Scientist: The target is a CopG family ribbon-helix-helix protein from the DPANN group.

Target sequence: MTVTVGARIPDQLLKDVEYLAKENHTDKSKVIRELLVDAVKARMVDNALEKYAKHEVSLGRAAELANMPLSDFMIVAAQSKKVMHVSLESLETDMKAAK

Starting minibinder: SDELVDKIMDVLRKLKAGMSLDELEEEVEEAFPGYSPDDLKLVQGAISLVLENLGYSNINVDITPNDDGSVNMEVKAISPAEAAQ

Colleague: All structures and outcomes here are computed predictions about the interface, not measurements.

Scientist: Does K16R/S48D in the binder impair binding?

Colleague: Yes, predicted binding is impaired, and the starting design remains the baseline. Binder K16 rests against target L88, while S48 only grazes target I75 and A78. The variant has no reliable placement, so its contacts are unknown. Aspartate may be costly beside those nonpolar residues, but either edit could be responsible.

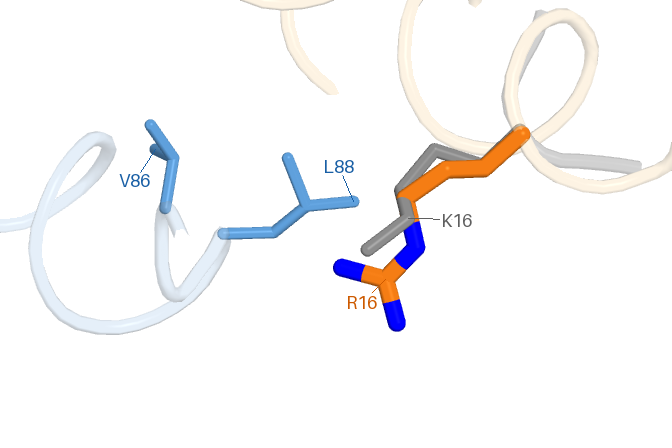
K16R near target V86 and L88, with the old side chain gray, the new one orange and target residues blue. Throughout, dashed lines are the polar contacts of just the one model drawn; the description keeps to bonds found in a majority of the models.

Scientist: Which way does binding move with E52K/N53S?

Colleague: Sharply upward in the prediction, making this the baseline. Binder E52 merely packs against target A78. Lysine keeps that contact and hydrogen-bonds to the target backbone at A78, S80 and V83, plausibly because it can donate to carbonyls, which glutamate cannot. S53 retains asparagine's bond to the backbone of target V86 and also touches H85. Elsewhere, binder L49 gains packing on target M74 and A78, and the backbone of binder I59 bonds to target Q79. The edits' separate shares are unknown.

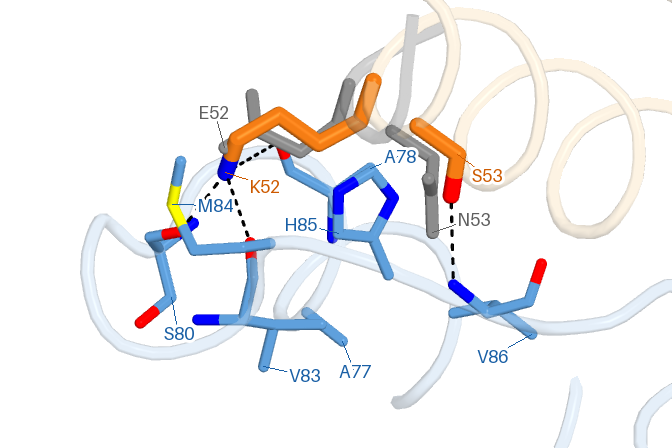
E52K/N53S with target A78, S80, V83, H85 and V86.

Scientist: What does L49E/I59A do to complex formation?

Colleague: It is predicted to be strongly disfavoured, with no convincing docked structure. Binder L49 sits among target M74, A77, A78 and V86, where burying a carboxylate is probably expensive. Binder I59 bonds through its backbone, which alanine retains, so I suspect L49E more.

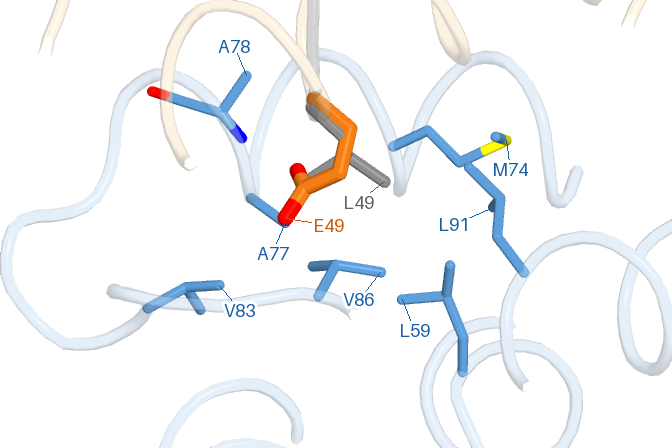
L49E, laid onto the baseline's pose, among target M74, A77, A78 and V86.

Scientist: Does S1D/K16L weaken or strengthen the grip?

Colleague: Neither: the predicted grip is essentially unchanged, so the baseline stays. Binder D1 leans on target K99, which serine hardly reaches. L16 packs on target L88 as lysine does, suggesting that this contact needs hydrocarbon more than charge. A new salt bridge from binder D39 to target K99 may be offset by L49 slipping off target M74 and A78.

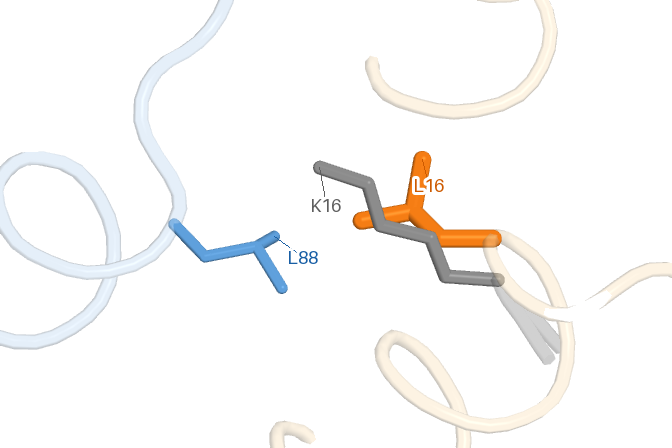
K16L beside target L88.

Scientist: Is G45V/S48Y likely to strengthen binding?

Colleague: No, it is expected to weaken it greatly, and no dependable pose emerges. Binder G45 just brushes target S71, M74 and I75, and S48 brushes A78. Light contact need not mean spare room: branched valine or bulky tyrosine may hold the binder's third helix off the target.

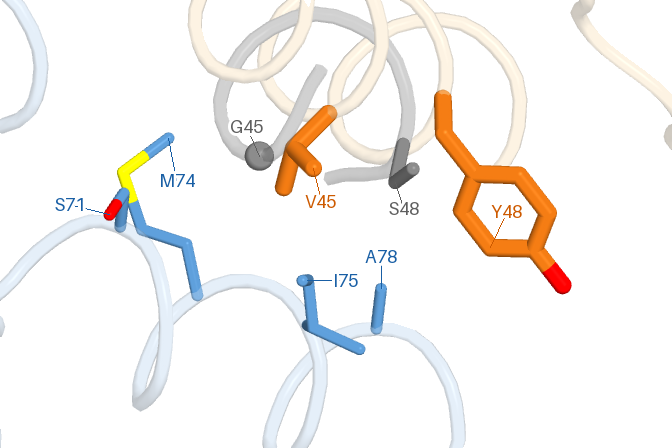
G45V/S48Y facing target S71, M74, I75 and A78.

Scientist: What happens to binding with K52A/S53N?

Colleague: It likely goes down. Binder A52 still touches target A78 but has no amine for lysine's bonds to the target backbone. N53 bonds to the backbone of target M84 instead of V86, and binder I59 loses target Q79. This fits an important role for K52, without isolating it.

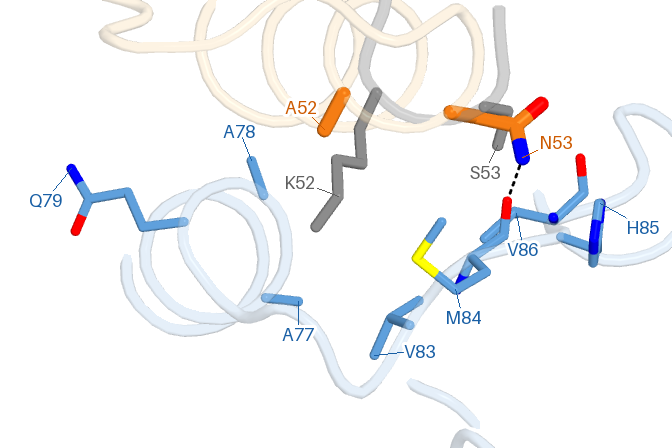
K52A/S53N near target A78, V83, M84 and V86.

Scientist: Does V5E/G45A impair binding?

Colleague: No, it improves predicted binding and becomes the baseline. Both edits add contacts. Binder E5 keeps valine's packing on target M95 and K96 and adds a salt bridge to K99, while binder D2 pairs with both lysines. A45 packs on target S71, M74 and I75, which glycine scarcely touches. A methyl group may be just enough to fill that space, and alanine also favours a helix.

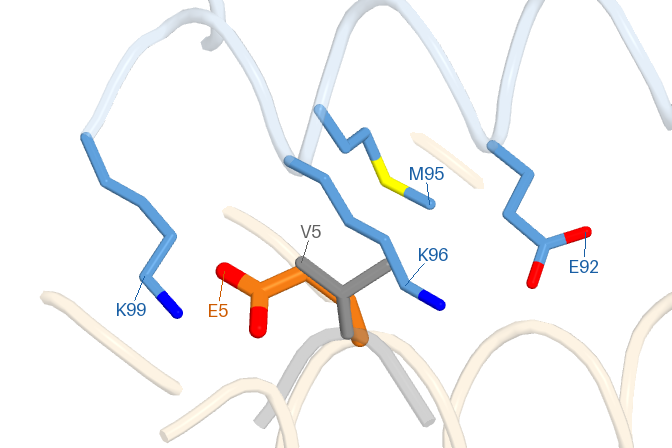
V5E beside target M95, K96 and K99.

Scientist: And the direction for D6P/L12D?

Colleague: Steeply downward for predicted binding, with no trustworthy pose. Binder D6 forms a salt bridge with target K96, though it also lies near the like-charged E92, and L12 packs on target L88. Proline probably disturbs the binder's first helix, while aspartate brings charge to a greasy contact.

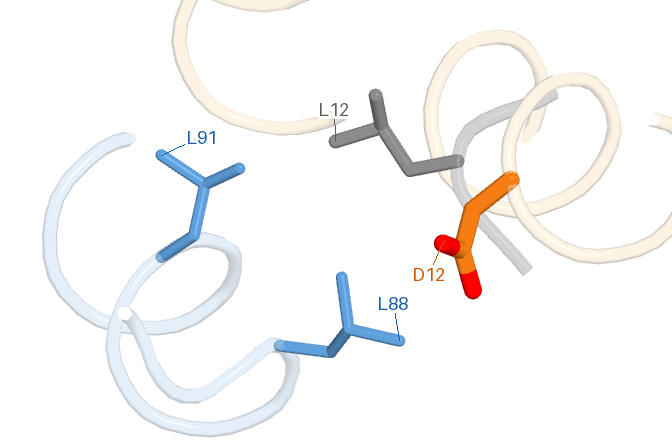
L12D near target L88 and L91.

Scientist: How does E5D/A46R affect complex formation?

Colleague: It is predicted to be heavily disfavoured, and the binder's position becomes uncertain. Aspartate keeps the charge of binder E5 but may be too short both to pack on target M95 and to reach K99. Binder A46 lightly touches target M74 and M95, where a long, charged arginine may fit badly.

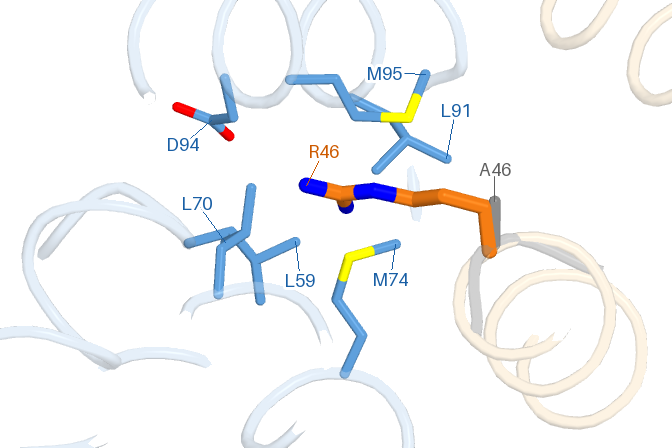
A46R, laid onto the baseline's pose, near target M74, L91 and M95.

Scientist: Is the grip tighter or looser with M9W/L12Y?

Colleague: Looser, as modelled. Binder M9 lies across target L88, E92 and M95. Tryptophan trades M95 for L91 and hydrogen-bonds to E92, while Y12 keeps leucine's contact with L88. However, binder D2 loses target K96, S1 loses K99, and E5 approaches the like-charged E92. The larger rings may shift the first helix.

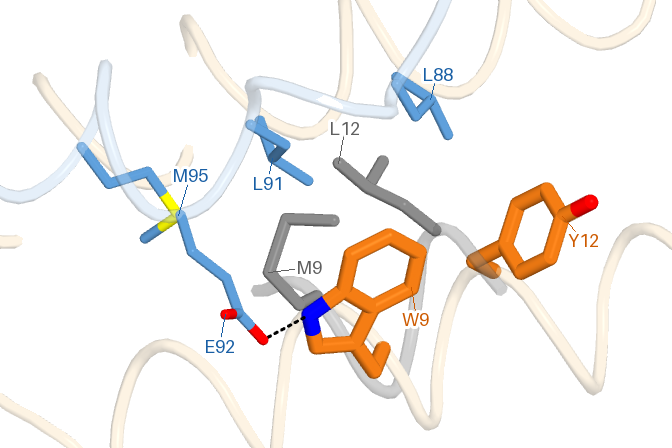
M9W/L12Y against target L88, L91, E92 and M95.

Scientist: Is A45G/V75A likely to strengthen binding?

Colleague: No, it probably weakens it. Without its methyl, binder position 45 again only skims target S71, M74 and I75. Binder position 75 has no steady target contact with either side chain. That supports a role for A45, though V75A could affect the binder's own fold.

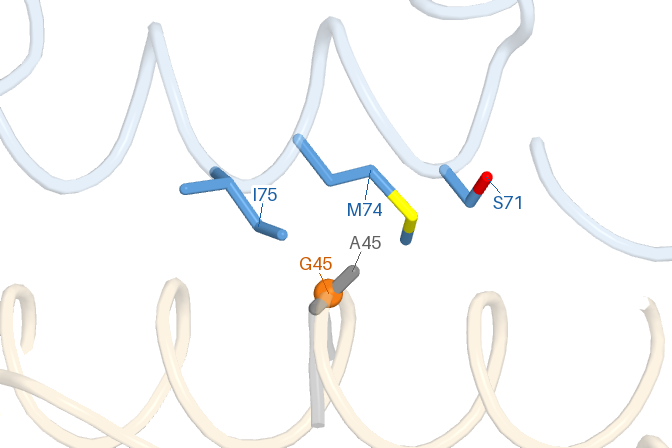
A45G opposite target S71, M74 and I75.

Scientist: What becomes of binding with L12R/K41I?

Colleague: It likely falls a long way, and the prediction settles on no clear arrangement. Isoleucine cannot make binder K41's salt bridge with target D72, and arginine puts a charge where L12 meets target L88. Either could account for the drop.

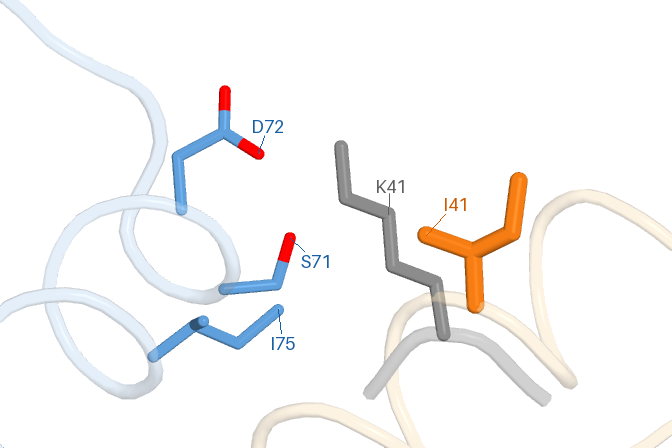
K41I, laid onto the baseline's pose, near target S71, D72 and I75.

Scientist: Does M9Q/S48T impair binding?

Colleague: Yes, predicted binding is badly impaired, with no credible pose. Glutamine is about as long as binder M9, but its polar amide may suit target L88 and M95 poorly. Threonine adds a branch where S48 grazes target A78. Every replacement of S48 so far fares worse, though always alongside another edit.

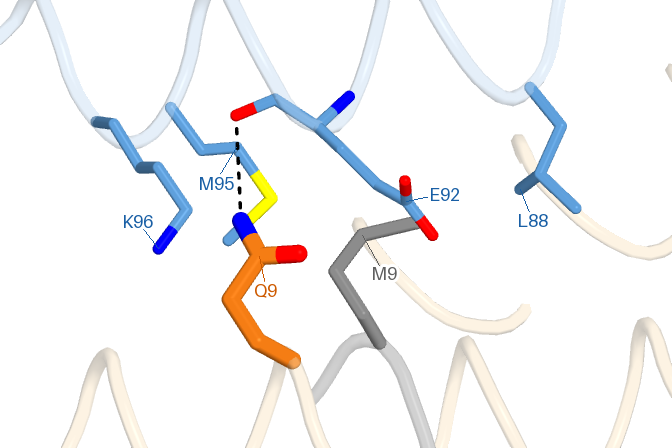
M9Q near target L88, E92 and M95.

Scientist: Where does E5I/L49E take binding?

Colleague: Far downward in the prediction, leaving the pose unresolved. Isoleucine cannot form binder E5's salt bridge to target K99. Glutamate at 49 puts charge where leucine meets target L59, M74, A77 and V86. A similar drop with a different partner edit strengthens the case against L49E.

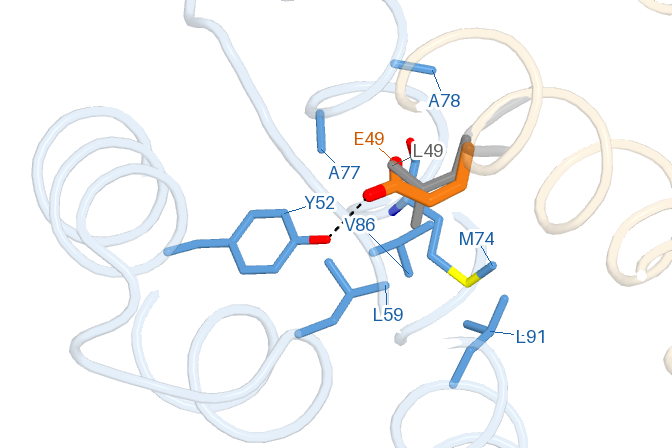
L49E among target L59, M74, A77 and V86.

Scientist: What is the forecast for the complex with L12I/L49Y?

Colleague: Its formation is predicted to be strongly disfavoured. Binder Y49 gives up target A77 but reaches S87, L88 and L91, and hydrogen-bonds to Y52 and the S87 backbone. Meanwhile, I12 leaves target L88 and only grazes L91, and binder D2 loses its salt bridges to K96 and K99. Tyrosine's extra contacts may come at the expense of seating the first helix, or isoleucine's branching may be responsible.

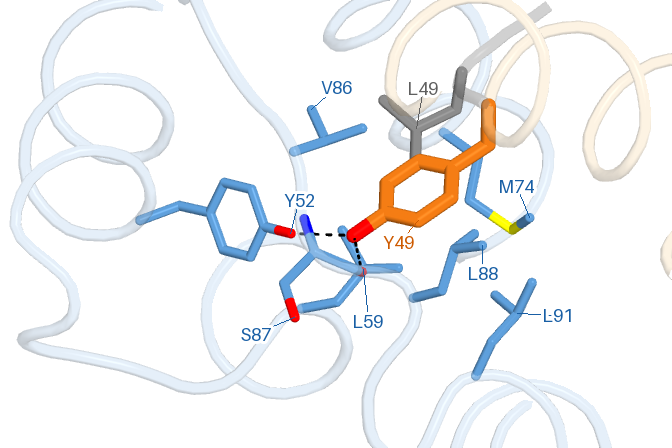
L49Y with target Y52, L59, M74, V86, S87 and L88.

Scientist: Does S1Y/D2Y weaken or strengthen the grip?

Colleague: It weakens the modelled grip. Binder Y1 keeps serine's backbone bond to target K99. Y2 packs on target K96 and K99 but loses aspartate's salt bridges, and binder E5 no longer packs on K99. These lysines seem to prefer an opposite charge to a ring.

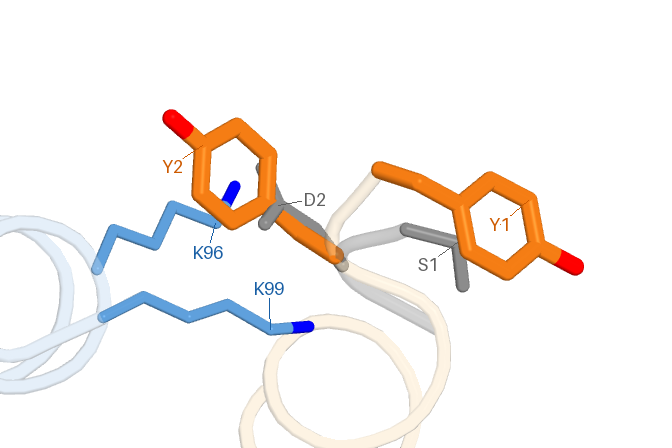
S1Y/D2Y beside target K96 and K99.

Scientist: Which design comes out best overall?

Colleague: The one carrying V5E/G45A/E52K/N53S, which has a confidently modelled interface and is predicted to bind far better than the start.

Its sequence is: SDELEDKIMDVLRKLKAGMSLDELEEEVEEAFPGYSPDDLKLVQAAISLVLKSLGYSNINVDITPNDDGSVNMEVKAISPAEAAQ

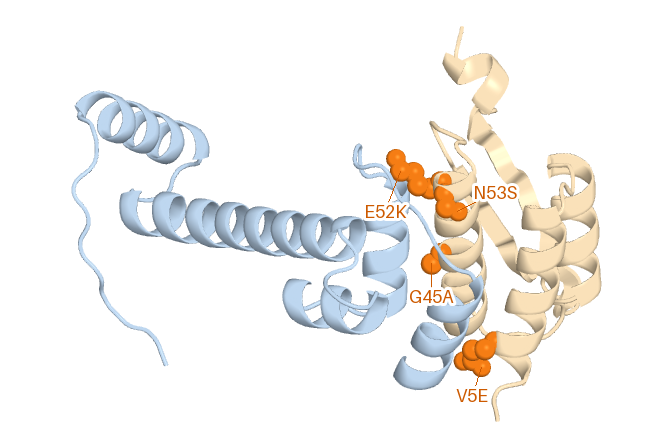
The final complex, with the target pale blue, the binder pale orange and side chains that differ from the start as orange spheres.

Scientist: What does this target want from a binder?

Colleague: The predictions favour a close nonpolar fit bordered by complementary charges, although paired edits make each position's role an inference. On the binder's first helix, they favour flexible M9 and leucine at 12 against the target patch around L88 and M95. Nearby, acidic D2, E5 and D6 face target K96 and K99, and R13 pairs with E92. Binder position 16 appears to accept lysine or leucine.

On the third helix, they favour leucine at 49 against target L59, M74, A77 and V86, alanine at 45, and small residues at 46 and 48. Binder K41 pairs with target D72, and K52, alongside S53, offers hydrogen bonds to the target backbone around S80.

They argue against charge at binder positions 12 and 49, a polar residue at 9, proline within the first helix, removing the acid at 2, and large rings that gain local contacts while others are lost.